The target is a bacterial CYTH domain-containing protein.

Target sequence: MLEIEKRGFLTEKQYNHLLYFLEKNGESLGADDKDVVYYIYPDKLLKAVHNISKGDAKISLKMNKIGTGSVFPETEVFFLEDDFDKIKLIIGEIAKPDKVMEGIQKRKNFIYKDCEFAIKWSKEWNYHFEIEILVKNKNEVNNAEKKLEIIAEELGIKILTENELKEFTKKAEERATKDSSKDTS

Starting minibinder sequence: SALREELRRRFREILPRASDEQIDDAVSILEDILAELGSSDRSESAAMNRAAAAHEMFFGSDR

Computed backbone of the complex, before any changes:
């Protein structure tokens, strides 16, 4: 099974209209509104996640592929929602990160026309979306991409091209680097 | 080890409702991080991980 995933940005008006449309015409899969704290270490990325929508907390360790020579799965441990602030304190007490990045990420999930939708918001990236569909093999990829474009046109939303995604990725990296080097407070 | 037992004690104190298994798993995560902090290979990896965090903020599919 191959995942075909597309992304795009939304104006506030598009965001509101899309949510209204999917609530009425799609199948809601619930929400995953989160407060996410990224603890940055030399070769690991640790996340502390409070899933506000589901009422739980977790820490999740992702291994950096650079310098390790192997691929590591993401390791997760779940805790009670009320323990989230305590988890954040004990991480900072025990293992000082190079940098901490934190923010609210809103996410509502749907199925519509056999595609999974994630309708998202964060302060960093504003309103945006993901659409994904599964295909059996590579021969179906072009058809699936055309289907996603047809659906995007129907919904009045724009799927970003690969070049546009590369540009936004570059901006995200530059912003993260500048915040580290220019933060005087 | 003495460090692991101290970490377990601290986690138990702060998270009284967590199971022994949750505490052990969390302690193992922190031990892995502490082992890396003792390493001298920090500068290139740290820059790559800041970029990875920024990428994850945008592209992450975490539910």
């Amino acid at each position: 099974m191959l995942e075909i995933e597309k992304r795009g940005f939304l104006t506030e008006k598009q965001y509101n209209h899309l949510l209204y449309f999917l609530e009425k015409n799609g199948e809601s899969l619930g929400a995953d509104d989160k407060d996410v704290v990224y603890y940055i270490y030399p070769d690991k990325l640790l996340k502390a996640v409070h899933n506000i929508s589901k009422g739980d907390a977790k820490i999740s360790l992702k291994m950096n592929k650079i310098g390790t020579g192997s691929v590591f799965p993401e390791t997760e441990v779940f805790f009670l929602e009320d323990d989230f602030d305590k988890i954040k304190l004990i991480i900072g007490e025990i293992a000082k990160p190079d940098k901490v990045m934190e923010g609210i990420q809103k996410r509502k999930n749907f199925i519509y026309k056999d595609c999974e939708f994630a309708i998202k918001w964060s302060k960093e990236w504003n309103y945006h979306f993901e659409i994904e569909i599964l295909v059996k093999n590579k021969n179906e990829v072009n058809n699936a991409e055309k289907k996603l474009e047809i659906i995007a046109e129907e919904l009045g939303i724009k799927i970003l091209t690969e070049n546009e995604l590369k540009e936004f990725t570059k901006k995200a990296e530059e912003r993260a680097t500048k915040d580290s080097s220019k933060d005087t407070s | 080890s003495a460090l692991r037992e101290e970490l377990r004690r601290r986690f138990r104190e702060i998270l009284p409702r967590a199971s022994d298994e949750q505490i052990d798993d969390a302690v193992s995560i922190l031990e892995d991080i502490l082992a890396e902090l003792g390493s001298s290979d920090r500068s290139e990896s740290a820059a790559m991980n800041r970029a990875a965090a920024a990428h994850e903020m945008f592209f992450g599919s975490d539910r």

All structures and binding outcomes described here were computed, not measured.

## Mutant 1

Changing binder alanine 18 to tyrosine, serine 45 to leucine, alanine 54 to valine and serine 61 to tryptophan was predicted to give much weaker binding than the starting design, which remained the reference. Tyr18 gained hydrogen bonds to target Leu80 and Asp83, but Leu45 lost the serine's bond to the target's Pro42 backbone, and Trp61 only grazed target Trp125. The binder also shifted, perhaps to accommodate the added bulk.

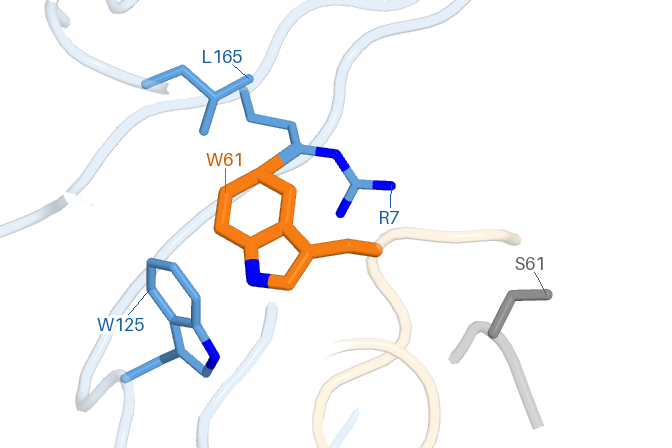
Serine 61 (gray) to tryptophan (orange) near target Arg7, Trp125 and Leu165 (blue), with the old binder laid onto the new pose. The close-ups each come from a single predicted structure, whose polar contacts are dashed; the text counts only contacts that most of the models share.

## Mutant 2

For leucine 30 to lysine, isoleucine 33 to tyrosine, leucine 34 to alanine and alanine 46 to valine, the predicted change in binding was a large decrease. No reliable pose emerged. The first three positions, on the binder's second helix, had covered a hydrophobic target surface including Leu46, Leu61 and Ile94, which probably tolerated a charge or altered shape poorly.

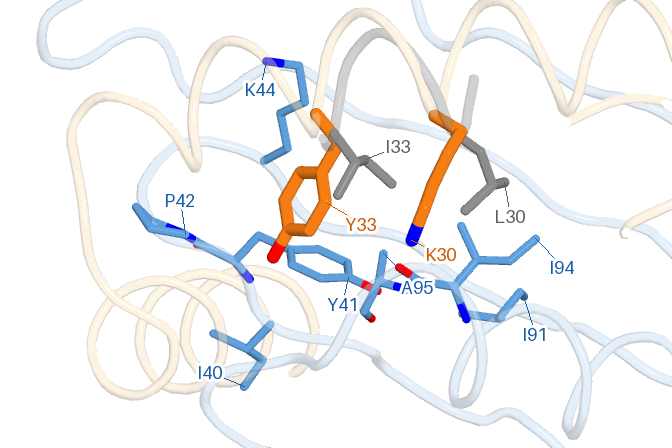
Isoleucine 33 to tyrosine and leucine 30 to lysine, overlaid on the reference pose near target Tyr41, Ile91 and Ile94.

## Mutant 3

Binding was next assessed for isoleucine 14 to valine, arginine 42 to threonine, alanine 46 to serine and phenylalanine 58 to tyrosine; it was predicted to roughly match the reference, which was retained. Thr42 lost the arginine's salt bridge to target Asp98, while Ser46 gained a hydrogen bond there, possibly compensating. Val14 preserved the old contacts, and Tyr58 stayed against target Trp125 but left Phe9 and His128.

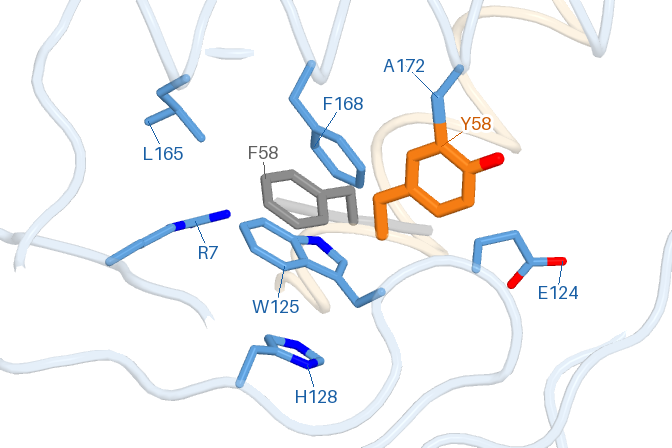
Phenylalanine 58 to tyrosine beside target Glu124, Trp125 and Ala172.

## Mutant 4

The mutant combining leucine 7 to valine, isoleucine 29 to asparagine, asparagine 49 to arginine and glycine 60 to tryptophan was expected to bind far more weakly than the reference. Its placement was uncertain. Binder Ile29 had rested on target Ile59 and Leu61, unlikely partners for a polar amide, and large side chains at 49 and 60 may have disrupted the hydrogen bonds those positions made.

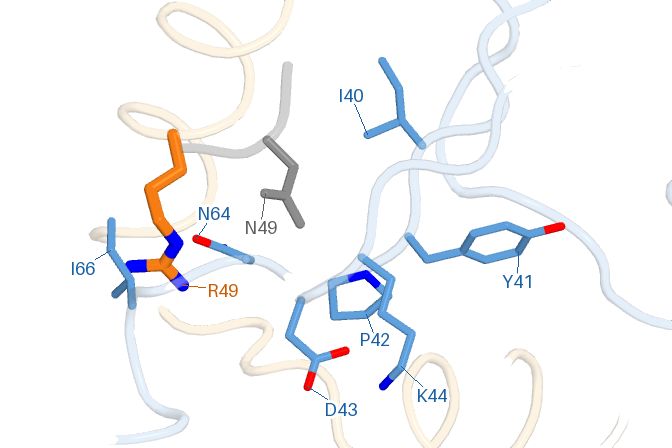
Asparagine 49 to arginine, overlaid on the reference pose near target Tyr41, Pro42 and Asn64.

## Mutant 5

For asparagine 49 to serine with phenylalanine 59 to leucine, the computed change in binding was essentially none, and neither was kept. Ser49 still hydrogen-bonded to the target's Tyr41 backbone, exchanging Pro42 for Asn64 as a further partner. Leu59 held on to target Arg7 and Leu165 but lost Thr169. The smaller side chains apparently preserved the necessary chemistry.

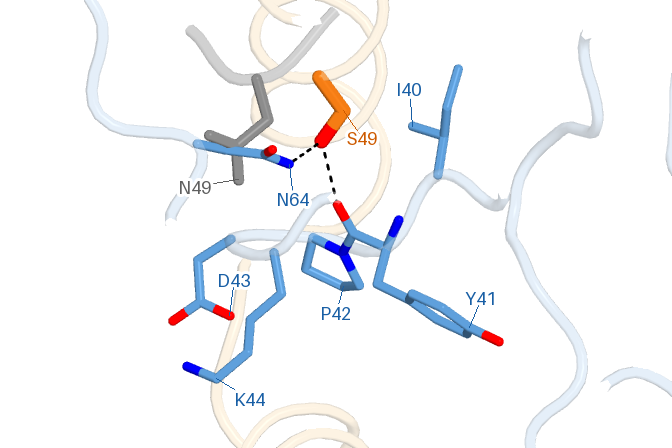
Asparagine 49 to serine beside target Ile40, Tyr41 and Asn64.

## Mutant 6

When leucine 7 to phenylalanine, isoleucine 29 to valine, alanine 46 to valine and alanine 53 to glycine were assessed together, predicted binding fell far below the reference. The complex could not be modelled with confidence. Binder Leu7, Ile29 and Ala53 had all met hydrophobic target residues, so small packing defects may have accumulated, and glycine could also have loosened the third helix.

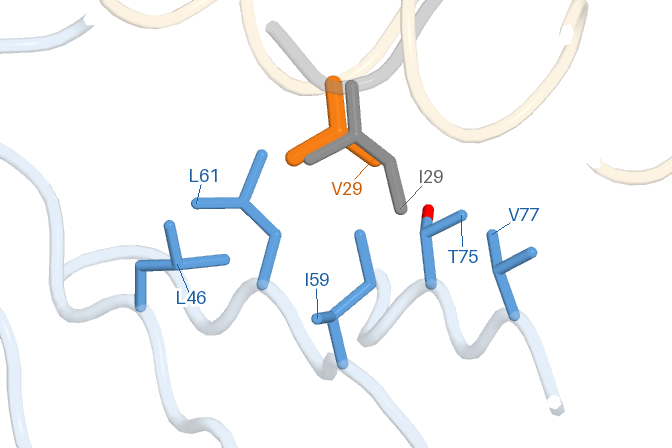
Isoleucine 29 to valine near target Ile59, Leu61 and Thr75.

## Mutant 7

Glutamine 22 to phenylalanine with asparagine 49 to histidine was predicted to give much weaker binding than the reference. Both original amides had hydrogen-bonded to the target backbone, Gln22 at Phe78 and Asn49 at Tyr41 and Pro42. A phenyl ring cannot do this and histidine has a different geometry, though without a dependable pose that explanation stayed tentative.

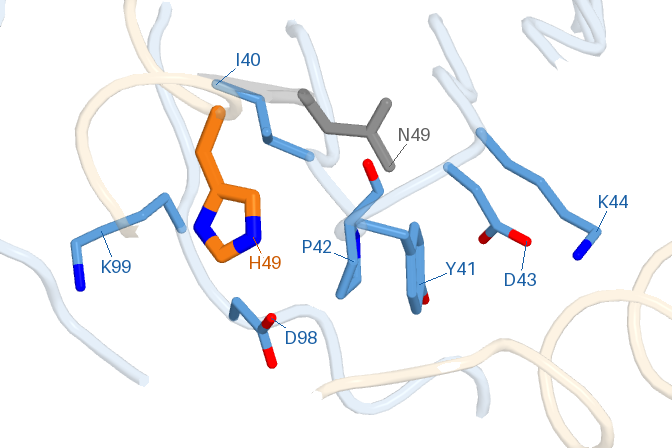
Asparagine 49 to histidine near target Ile40, Tyr41 and Pro42.

## Mutant 8

The computed effect of alanine 26 to isoleucine, isoleucine 29 to asparagine, alanine 53 to tyrosine and serine 61 to tryptophan was a large decrease in binding. The binder found no convincing position. Its Ala53 had sat against target Ile40 and Met101, probably with little room for a ring, and Asn29 again replaced a hydrophobic contact with a polar group.

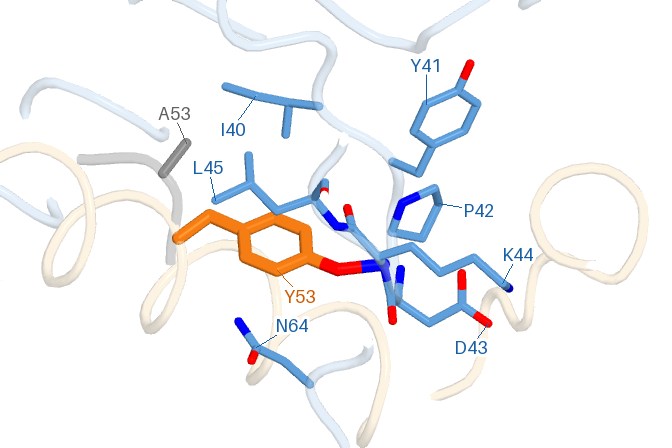
Alanine 53 to tyrosine near target Ile40, Leu45 and Asn64.

## Mutant 9

Alanine 47 to glycine, arginine 50 to glutamate, alanine 54 to isoleucine and serine 61 to aspartate were assessed together; the mutant was predicted to bind more strongly and became the reference. Binder Arg50 had lain against the similarly charged target Lys99, whereas Glu50 formed a salt bridge with it. Asp61 paired with target Arg107, despite nearby Glu130. Ile54 packed against target Trp125, which alanine had only brushed, and hydrogen-bonded to it through its backbone. Gly47 made little contact. Charge pairing and packing both plausibly helped, but no substitution was tested alone.

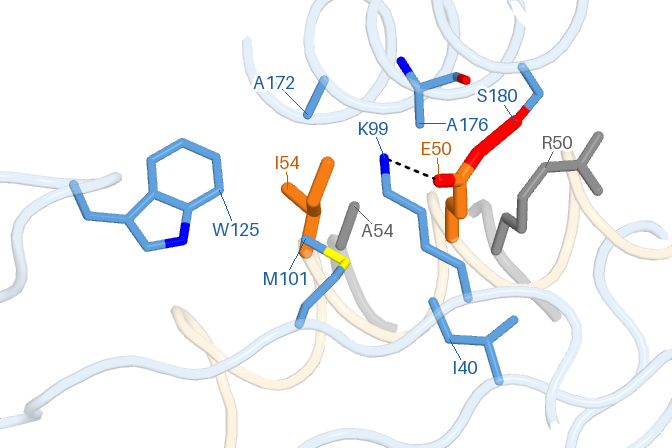
Arginine 50 to glutamate and alanine 54 to isoleucine beside target Ile40, Lys99 and Trp125.

## Mutant 10

The mutant carrying alanine 18 to valine, alanine 52 to tyrosine, methionine 57 to tryptophan and glycine 60 to tryptophan was expected to bind far more weakly than the new reference. All four positions had already touched the target, Met57 at Tyr38 and Glu124, and all grew larger. Crowding seemed likely, although there was no trustworthy pose to confirm it.

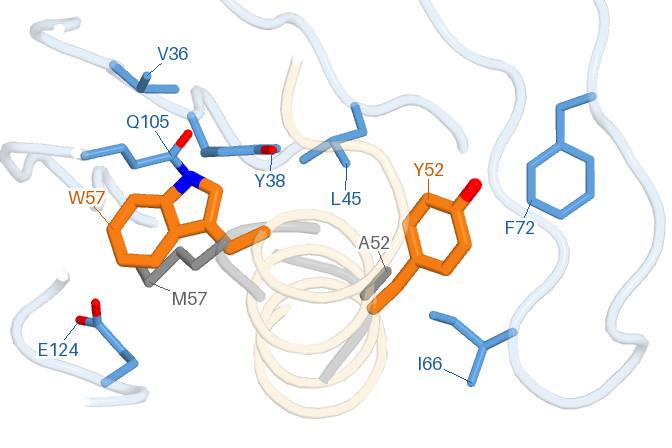
Methionine 57 to tryptophan and alanine 52 to tyrosine near target Tyr38, Ile66 and Glu124.

## Mutant 11

For isoleucine 29 to alanine with glutamate 36 to aspartate, the prediction was a large drop in binding. Asp36 reproduced the glutamate's contacts, including the salt bridge to target Lys44. Ala29, however, lost target Ile59 and Thr75 and scarcely reached Leu61, while binder Leu15, Ala18 and Gln22 also lost packing. The truncation at 29 was therefore the likelier cause, though it was not isolated.

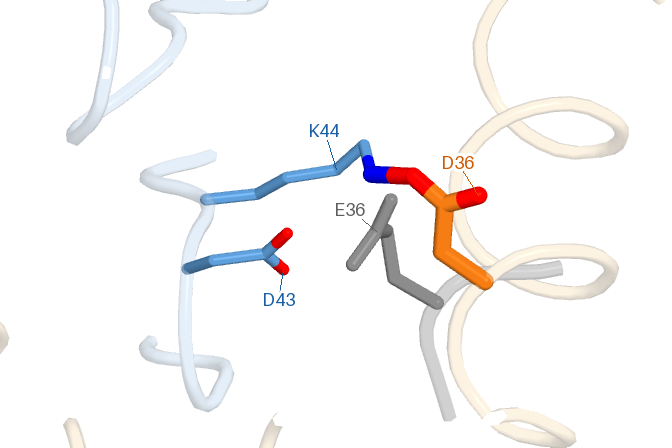
Glutamate 36 to aspartate beside target Asp43 and Lys44.

## Mutant 12

Binding was then assessed for glutamate 36 to alanine with leucine 37 to isoleucine; it was predicted to be stronger, and this mutant became the reference. Ala36 gave up the salt bridge to target Lys44 but still lay against that residue, and no longer placed a negative charge beside target Asp43. Ile37 settled onto target Tyr41, which the leucine had only skimmed. Less repulsion, closer packing or both may have outweighed the lost bridge.

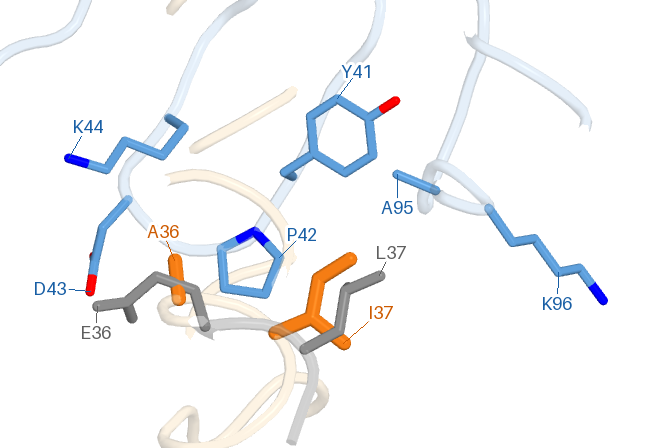
Glutamate 36 to alanine and leucine 37 to isoleucine beside target Tyr41, Asp43 and Lys44.

## Mutant 13

Glutamine 22 to valine, alanine 52 to isoleucine, glutamate 56 to lysine and aspartate 61 to glutamate were together predicted to give weaker binding than the reference. Binder Glu56 had nestled among target Tyr38, Leu45, Lys47 and Lys62, pairing with Lys47. Lys56 made no lasting contact, presumably repelled by those lysines. Glu61 took up target Lys47 in place of Arg107, and Val22 lost the hydrogen bond to target Phe78.

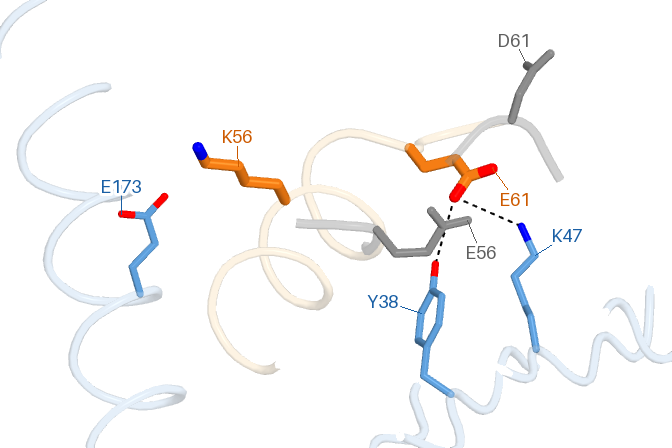
Glutamate 56 to lysine and aspartate 61 to glutamate near target Tyr38 and Lys47, with the old binder laid onto the new pose.

## Mutant 14

The modelled change in binding for arginine 17 to phenylalanine with alanine 36 to proline was a decrease. Binder Arg17 had touched target Leu80 and formed a salt bridge with Asp83, and Phe17 did neither. Pro36 lost contact with target Lys44 and, lacking a backbone amide hydrogen, may have distorted the second helix; neighbouring Ile37 moved from target Tyr41 to Pro42.

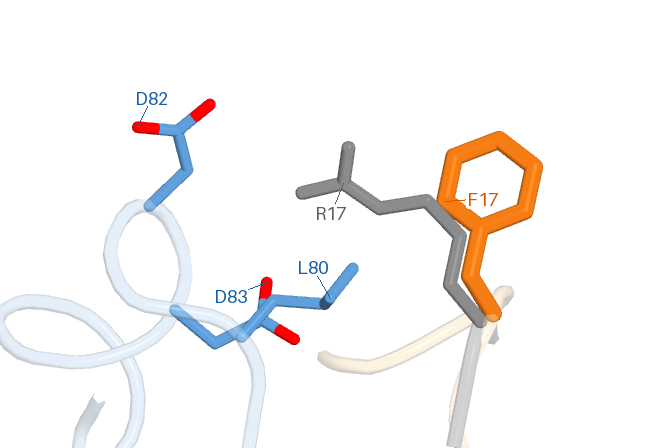
Arginine 17 to phenylalanine near target Leu80, Asp82 and Asp83.

## Mutant 15

When serine 40 to glycine and asparagine 49 to serine were assessed, the mutant was predicted to bind about as strongly as the reference and was not carried forward. Gly40 let go of target Pro42, but binder Ser45 picked it up, and Ser49 hydrogen-bonded to the target backbone at Tyr41 and Lys44. Binder Asp61 lost its salt bridge to target Arg107 at no evident net cost.

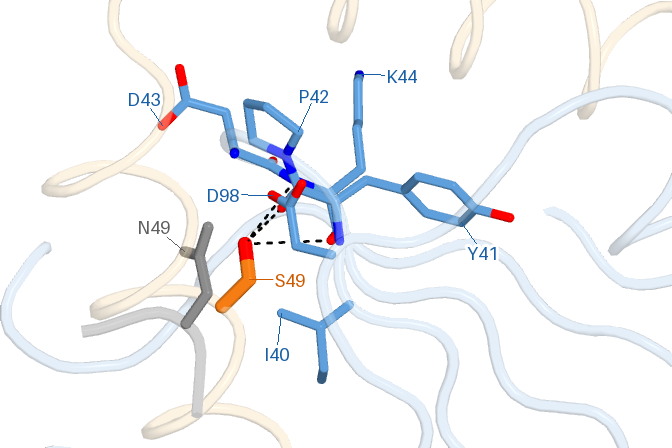
Asparagine 49 to serine beside target Tyr41, Pro42 and Lys44.

## The best design and what the predictions favor

Mutant 12 was the best design overall, with stronger predicted binding than the start. It carried Ala36 and Ile37, along with Gly47, Glu50, Ile54 and Asp61 from mutant 9.

Final sequence: SALREELRRRFREILPRASDEQIDDAVSILEDILAAIGSSDRSESAGMNEAAAIHEMFFGDDR

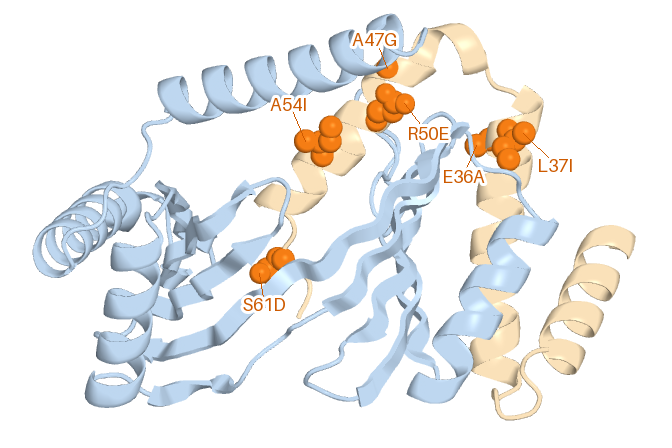
The final complex, with the target pale blue, the binder pale orange and the side chains that differ from the start as orange spheres.

The predictions favor closely fitted hydrophobic side chains on the binder's first two helices: Leu7, Phe11, Ile14 and Leu30 over the target's Ile90 and Ile94 patch, Ile29 and Ile33 around target Leu61, and Ile37 on target Tyr41. Every mutant that replaced Ile29 fared far worse, though always with other substitutions present. On the third helix, Ile54, Met57, Phe58 and Phe59 carry the packing around target Tyr38, Trp125 and Arg7, with tyrosine at 58 and leucine at 59 apparently tolerated.

Among polar contacts, they favor acidic binder residues at 50, 56 and 61, facing target Lys99, Lys47 and Arg107, and arginine at 17 facing target Asp83. Position 36 appears suited to a small neutral residue, while glutamine at 22 and asparagine or serine at 49 supply hydrogen bonds to the target backbone. The predictions argue against polar or shortened side chains in the second helix's hydrophobic core, proline at 36, lysine at 56, and several bulky additions at once.